Designing a minibinder against a bacterial Smr domain

The target was a bacterial Smr domain-containing protein, represented by this sequence: MMNCPVCGNPTNPSRSTCEFCNEPLGKRPAKSKNKPLLRTINIKENLPTATEARERMRKEIQSARQAKIRVIKLIHGYGSSGKGGVLRQKLRHSLRKMEKAGEVEHVMIGEEFHLESEDGRFFLKRYPELTSDSDYNHNNPGITLIALS

The site centred on a helical stretch of the target, where G85 and V86 offered a small nonpolar patch and R88, Q89, K90, H93, R96 and K97 formed a polar, largely basic surface. Target residues K83, E99, H106, E112 and D119 lay around it.

The starting design was a helical minibinder of 94 residues: SFIKRYLKDFLTLHKDMINALKALAKKHGGEPSKEQIMALLKEFYNPDDEMAQELMKEFEEIGEKSDAKEFLKEAIETLEQAIEETEKALKALQ

A model of the two together, with the target as the first chain:
């Protein structure tokens, strides 16, 4: 048993939400029997060019839609060696265009993955399970989250 | 909020370009060639972005008038100026 951090009632840590207040129990997630919410893609692995990474990103978005994945966490890095900075900028630019065109529903940069940002509030209201994600509230500049549905 | 998001995107772009230029310089003993500097700047270039087109024209003009050492210095200073202006604009929107 654990105490819910929001309401203080004892609750079963196997549950994904507190049975009394319905808030997520982020540190003790139970395996969901619903379709998968989140897919994590490490796009920077094998040191791709920006063109290669963008092509893979498009394929991964298509694959995720076919698998009914609702959110992609894209790991692109942030340029401590210079290369991650190009990937981050090129991929985020493409994602902003796709978001504007309606090809993805919403895009949130990792720096705003918290409740004090508008994008963070949108994502966490719609996907409250994301409070259990290891990058939640960590201001990670090397990731971008993509809402597909 | 759309203006803030746009300015934040611009801020990170300019910071990333500066970090990439500094990493390029470190890799080449402080003296990358003008071709290497321009090639790096073009990797960040998004041809469908009007502001990026104007920035690239500015860098091309600087590169024509400068040796590689001066070009690197002036490119970083140009980006630092843009960061400062963007930060002031973001602060004004608080």
């Amino acid at each position: 048993m654990m105490n819910c951090p929001v309401c203080g009632n004892p609750t079963n840590p196997s549950r994904s939400t507190c049975e009394f207040c319905n808030e997520p129990l982020g540190k003790r997630p139970a395996k969901s029997k619903n379709k998968p919410l989140l897919r994590t893609i490490n796009i920077k692995e094998n040191l791709p060019t920006a063109t290669e990474a963008r092509e893979r990103m498009r394929k991964e978005i298509q694959s995720a839609r076919q698998a009914k994945i609702r959110v992609i966490k894209l790991i692109h890095g942030y340029g401590s060696s210079g290369k991650g900075g190009v990937l981050r900028q090129k991929l985020r630019h493409s994602l902003r265009k796709m978001e504007k065109a309606g090809e993805v529903e919403h895009v949130m940069i990792g720096e705003e993955f918290h409740l004090e940002s508008e994008d963070g509030r949108f994502f966490l209201k719609r996907y409250p399970e994301l409070t259990s994600d290891s990058d939640y509230n960590h201001n990670n500049p090397g990731i971008t989250l993509i809402a597909l549905s | 909020s759309f203006i803030k998001r746009y300015l934040k995107d611009f801020l990170t772009l300019h910071k990333d370009m500066i970090n990439a230029l500094k990493a390029l310089a470190k890799k080449h003993g402080g003296e990358p060639s003008k071709e290497q500097i321009m090639a790096l700047l073009k990797e960040f270039y998004n041809p469908d972005d009007e502001m990026a087109q104007e920035l690239m024209k500015e860098f091309e003009e600087i590169g024509e008038k400068s040796d590689a050492k001066e070009f690197l210095k002036e490119a970083i200073e140009t980006l630092e100026q843009a960061i400062e202006e963007t930060e002031k604009a973001l602060k004004a929107l608080q």

It met the target through helix 1, the end of helix 2 and the following loop. All structures here were modelled, and every verdict on binding was a computed prediction, with nothing measured. Each mutant was made from, and compared with, the best design up to that point, called the parent sequence. Swaps always refer to binder residues.

Mutant 1. E43N lowered predicted affinity sharply. In helix 2, E43 had rested against target V86, and with asparagine there the binder could not be placed reliably. Asparagine is shorter and uncharged, so lost reach or lost attraction to the basic site may have been responsible.

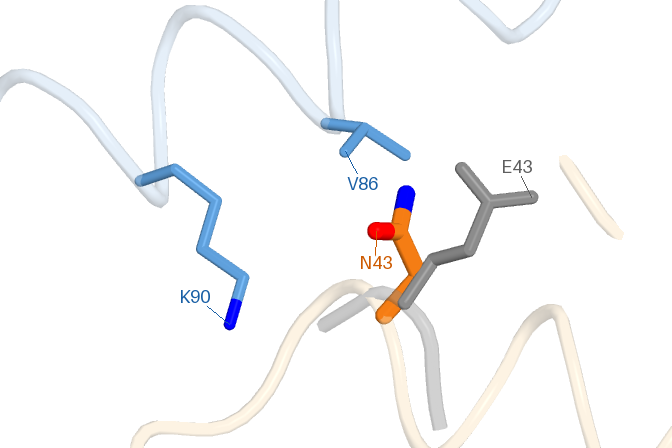
E43N is overlaid on the parent pose near target V86 and K90, with the old side chain gray, the new one orange and target residues blue, as in all close-ups. The close-ups each come from a single predicted structure, whose polar contacts are dashed; some don't hold up in repeat predictions, and the text doesn't count them.

Mutant 2. A20M/N46S/D48E scored far below the parent sequence and gave no dependable model of the complex. In the loop, N46 had hydrogen bonded to target K90 and leaned on H93, while D48 had hydrogen bonded to H93 and formed a salt bridge with K97. A20 in helix 1 had only grazed target G82. Changed side-chain lengths could have misaligned the loop's bonds, but the three swaps could not be judged separately.

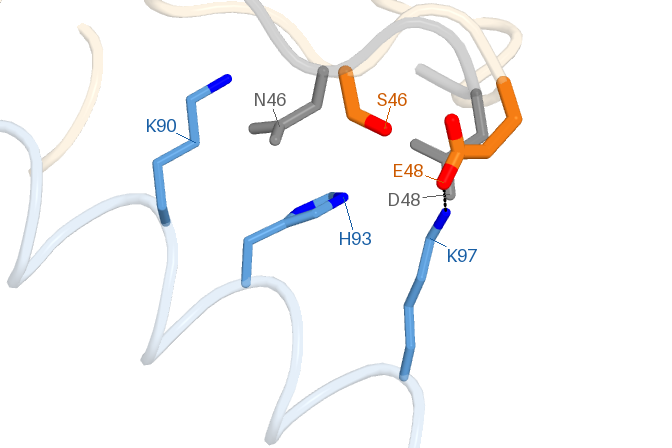
N46S and D48E are shown with target K90, H93 and K97.

Mutant 3. N46T underperformed in silico, and its placement on the target was uncertain. Threonine, like the serine tried before, offers a short hydroxyl in place of an amide. This suggested that the loop needed the reach of asparagine to engage target K90 and H93.

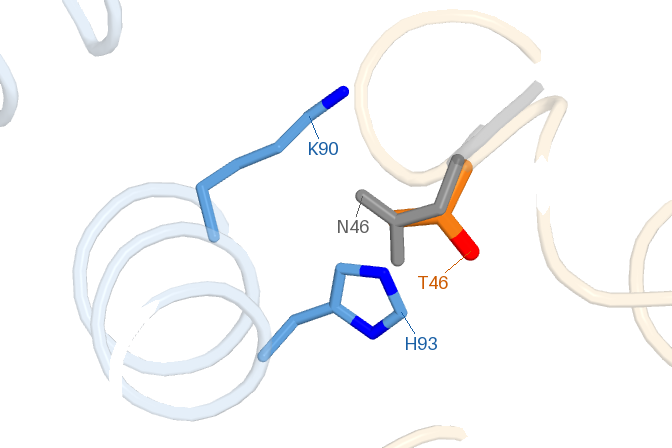
N46T is shown with target K90 and H93.

Mutant 4. With T12S, predicted affinity rose greatly. T12 in helix 1 had a backbone hydrogen bond with target Q89, and serine kept it while adding a second bond to the same residue. Removing the methyl group probably let the hydroxyl turn toward Q89. Although binder R5 lost a hydrogen bond to the backbone of target V107, this mutant became the parent sequence.

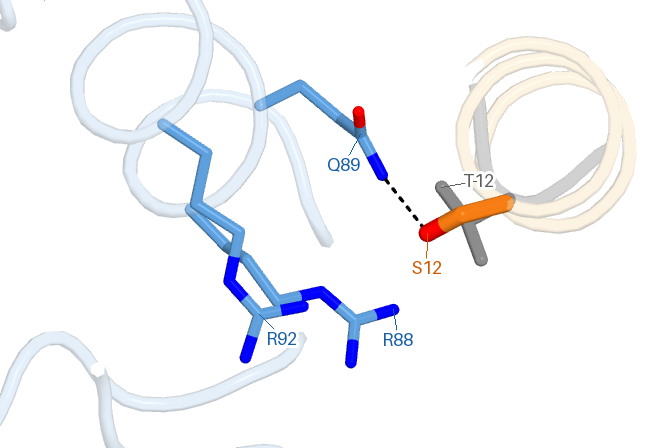
T12S is shown with target R88, Q89 and R92.

Mutant 5. K8N/D9V/L13Q was predicted to be severely damaging, and no convincing complex emerged. Along helix 1, K8 had paired with target E112, D9 had paired with R96, and L13 had packed against Q89. The swaps removed two charges and made a nonpolar contact polar, and any of these changes could have mattered.

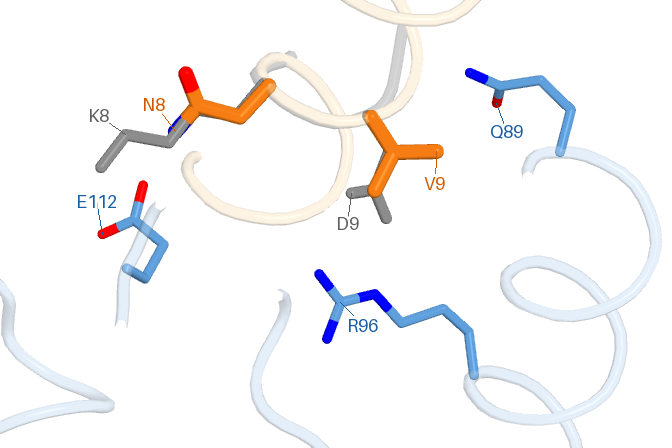
K8N and D9V are overlaid on the parent pose with target Q89, R96 and E112.

Mutant 6. Predicted affinity was higher with E54K, which was carried forward alongside T12S. Position 54 in helix 3 had no lasting contact with the target as either glutamate or lysine, so contacts did not explain the gain. An effect on charge interactions within the binder was one possibility.

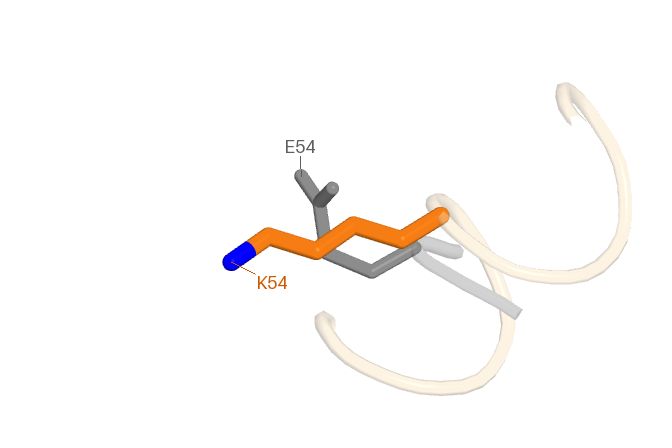
E54K is shown with no target residue close enough to draw.

Mutant 7. N19K scored far below the parent sequence. N19 in helix 1 had merely brushed target S80, yet the mutant had no well-defined position on the target. So faint a contact hardly explained the loss, though a long, positive side chain may have been unwelcome beside a basic site.

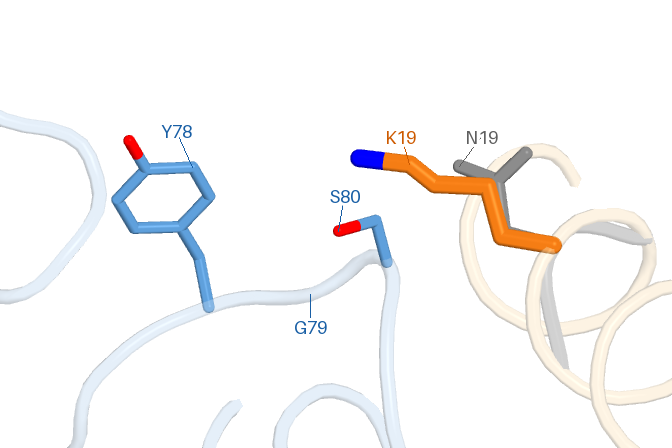
N19K is overlaid on the parent pose with target Y78, G79 and S80.

Mutant 8. D16F caused a steep fall in predicted affinity and left the binding mode unresolved. From helix 1, D16 had formed a salt bridge with target R88, hydrogen bonded to Q89 and packed against G85 and Q89. Phenylalanine can make neither polar bond, which probably left the arginine without its partner in a space suited to a small acid.

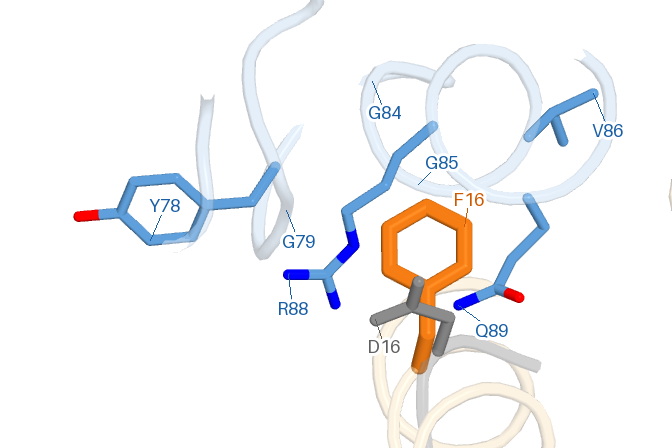
D16F is overlaid on the parent pose with nearby target residues, including G85, R88 and Q89.

Mutant 9. E43R/F44L/Y45Q underperformed badly in silico, with no trustworthy arrangement of the two proteins. In this parent sequence, E43 lay against target K83 and V86 and formed a salt bridge with K83. F44 covered target G85, V86 and Q89, and Y45 made a backbone hydrogen bond with K90. Arginine would be expected to repel K83 and leucine to cover less surface, but neither effect was isolated.

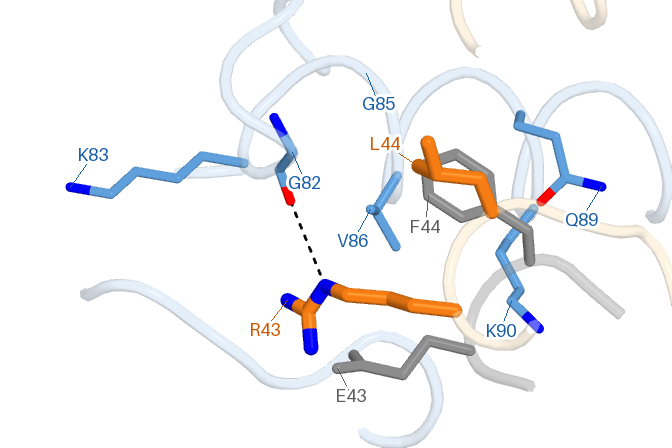
E43R and F44L are shown with nearby target residues, including K83, G85, V86 and Q89.

Mutant 10. For S1N/D16S/N19Y, predicted affinity was much lower. The binder adopted a different pose, in which S16 left the patch around target R88 and Q89 to hydrogen bond with the backbone of N139 and touch P141. Y19 lay against target H138, N140 and P141 and hydrogen bonded to N140, while position 1 lost its faint contact with E118. Losing the D16 carboxylate may have released the original pose, and the new contacts evidently did not compensate.

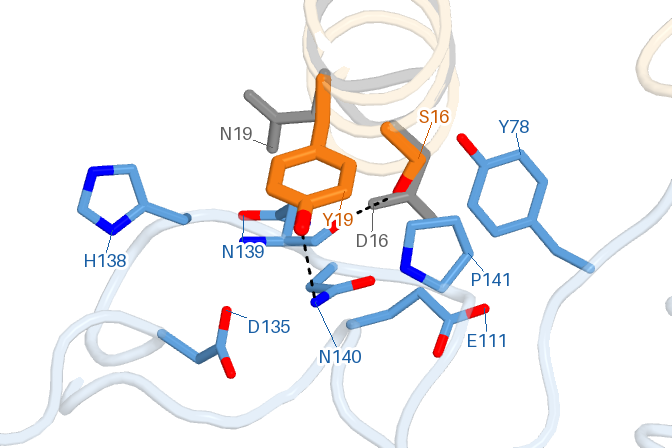
D16S and N19Y are shown near target H138, N139, N140 and P141, with the old binder overlaid on the mutant's pose.

Mutant 11. Predicted affinity fell with Y45P. The backbone hydrogen bond between this loop position and target K90 dwindled to a glancing contact. Binder E43 gained a backbone bond with K90, but N46 lost its hydrogen bond to K90 and D48 lost its bond to H93. Proline restricts the backbone, so it probably reshaped the loop and moved these neighbours out of line.

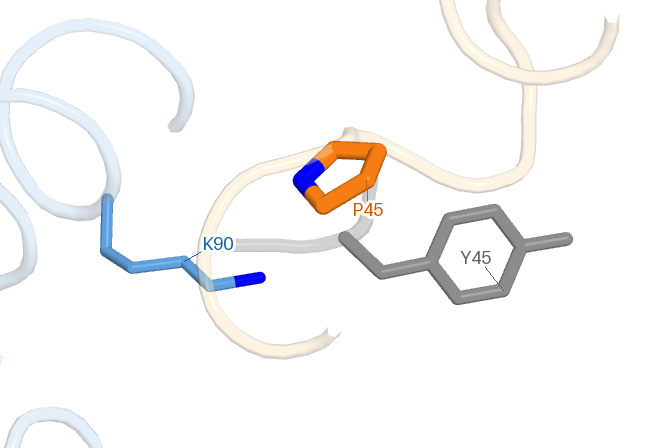
Y45P is shown with target K90.

Mutant 12. E43A was predicted to be highly damaging, and the binder again lacked a reliable placement. Alanine could not reproduce the salt bridge with target K83 and had little side chain to lay against V86. Together with E43N, this pointed to a need for glutamate's length, its charge or both.

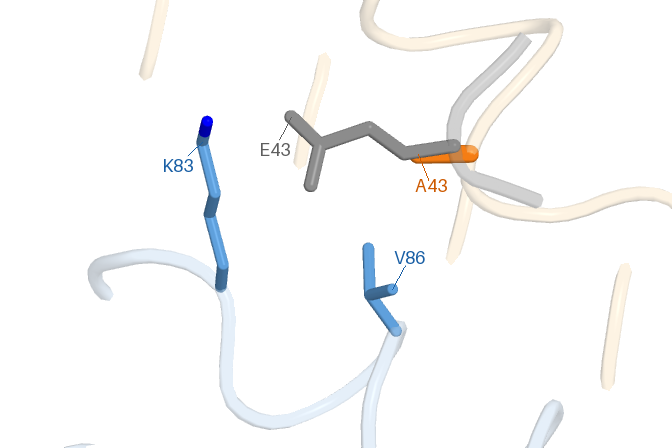
E43A is overlaid on the parent pose with target K83 and V86.

Mutant 13. S12H/L40Y/E43Q scored far below the parent sequence. H12 only skimmed target Q89, I109 and E111, losing both of serine's hydrogen bonds with Q89. In helix 2, Y40 packed against target G82, where leucine had lightly touched K83 and V86. Q43 retained the V86 contact but lost the packing and salt bridge with K83. The missing polar bonds were a plausible cause, although no single swap could be blamed.

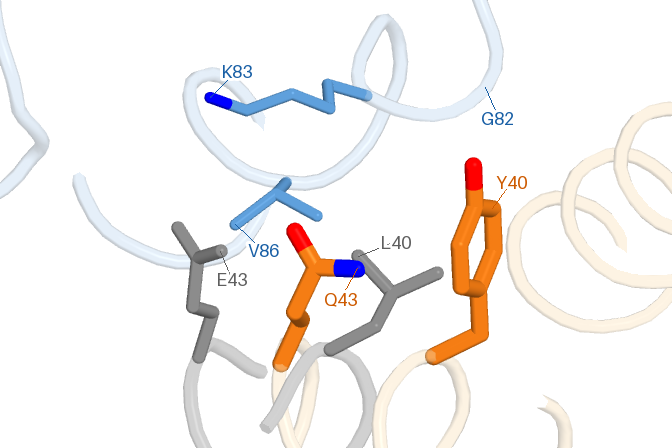
L40Y and E43Q are shown with target G82, K83 and V86.

Mutant 14. S1A/R5K/L13M underperformed in silico. In helix 1, K5 kept arginine's salt bridges with target E99 and D119 and still lay against the like-charged R96, while M13 packed on Q89 as leucine had. A1 gave up a marginal contact with target E118. Elsewhere, binder S12 lost its backbone bond with Q89 and E43 stopped packing on K83, suggesting that even conservative swaps could shift the fit.

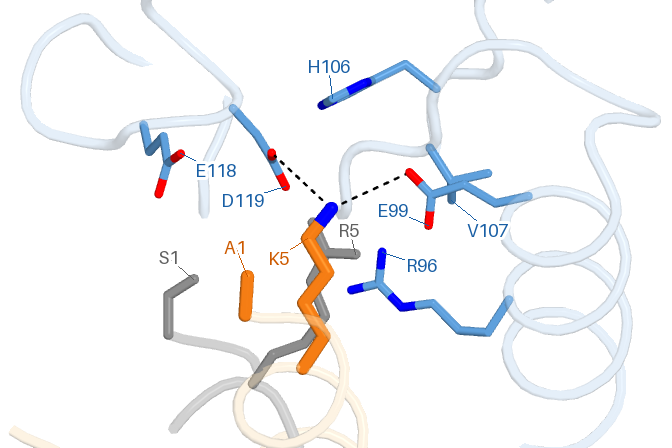
S1A and R5K are shown with nearby target residues, including R96, E99, E118 and D119.

Mutant 15. K8H/L40W/F44L brought a large drop in predicted affinity and no credible complex. In this parent sequence, K8 only just reached target E112, and L40 was in light contact with K83 and V86, whereas F44 packed against G85, V86 and Q89. Loss of the flat ring was a reasonable suspect, as was crowding by tryptophan, but F44L was never tested alone.

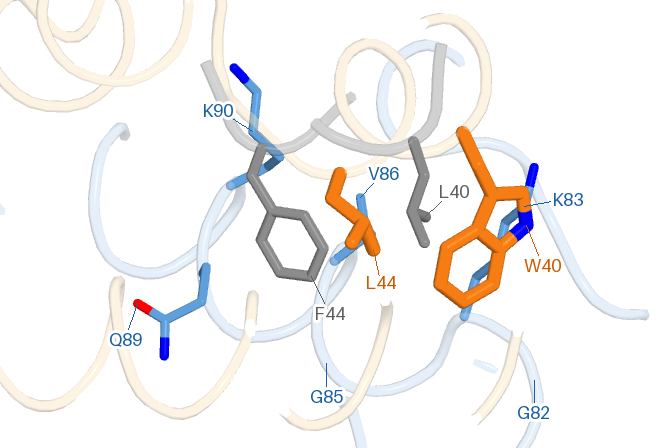
L40W and F44L are overlaid on the parent pose with nearby target residues, including K83, G85, V86 and Q89.

Mutant 16. E31K was predicted to be tolerated, scoring about level with the parent sequence, and was not kept. This loop position had no persistent target contact before or after the swap. Replacing a glutamate with lysine outside the interface was therefore no general route to higher predicted affinity.

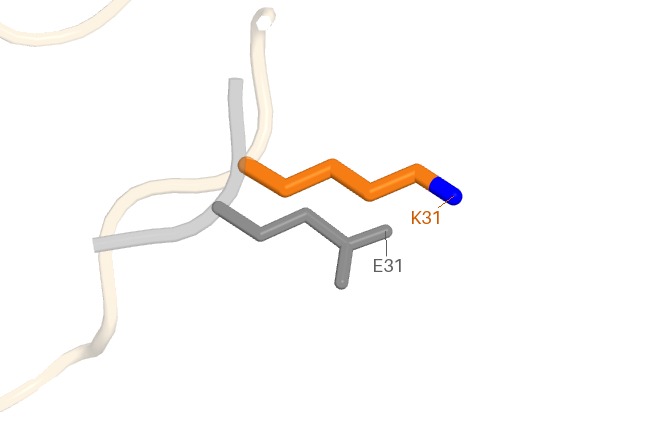
E31K is shown with no target residue in drawing range.

Mutant 17. With D16L, predicted affinity was far lower and the pose could not be established. Leucine resembles aspartate in shape but cannot form its bonds with target R88 and Q89. Since phenylalanine and the serine-containing mutant had also fared badly, the carboxylate appeared to be the essential feature.

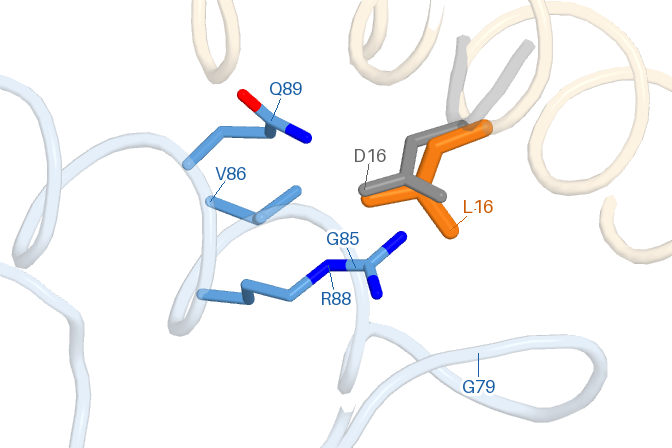
D16L is overlaid on the parent pose with target G79, G85, V86, R88 and Q89.

Mutant 18. E58K/K73E/E77K outperformed the parent sequence in silico and replaced it. Position 58 in helix 3 and positions 73 and 77 in helix 4 made no sustained target contact in either form. The gain could not be traced to the interface or assigned to one of the three swaps.

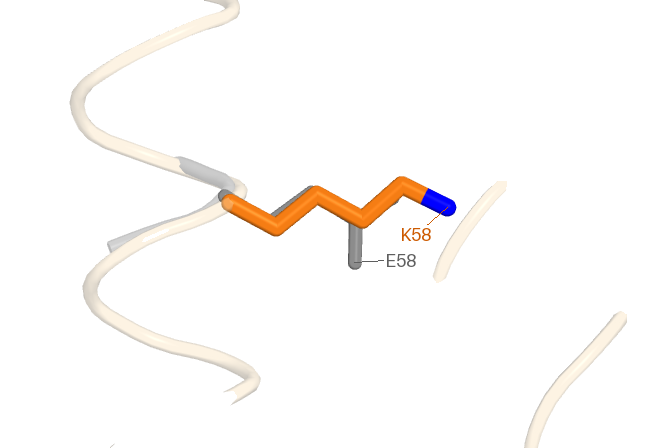
E58K is shown with no target residue near enough to include.

The best design overall carried T12S/E54K/E58K/K73E/E77K: SFIKRYLKDFLSLHKDMINALKALAKKHGGEPSKEQIMALLKEFYNPDDEMAQKLMKKFEEIGEKSDAKEFLEEAIKTLEQAIEETEKALKALQ

Its predicted affinity was far higher than that of the starting design, and its interface was modelled with confidence. Of the five swaps, only T12S directly engaged the target.

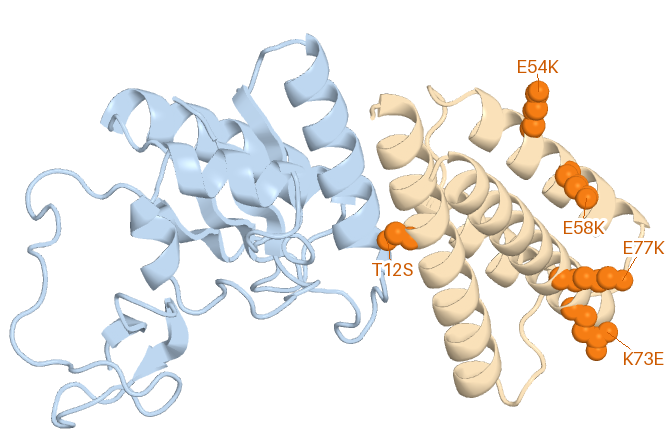
The final complex shows the target in pale blue, the binder in pale orange and the side chains changed from the start as orange spheres.

The predictions favored a binder that surrounded target Q89 and met the nearby basic residues with well-placed acids. Single swaps supported a small hydroxyl at S12 for Q89, a carboxylate at D16 for R88 and Q89, and an amide at N46 for K90 and H93. They also supported glutamate at position 43 against V86, although its salt bridge with K83 appeared only in some models and was absent from the final one.

The other interface side chains were changed only in combination, so their roles were less certain. The favored design kept aromatic F44 over target G85 and V86, nonpolar L13 against Q89, acidic D9 for R96, acidic D48 for H93 and K97, and basic R5 for E99 and D119. The predictions argued against removing the acids at positions 16 and 43, placing lysine at 19 or proline at 45, and, more tentatively, adding bulk at 12 or 40. Some charge swaps outside the interface were favored too, but they followed no simple rule.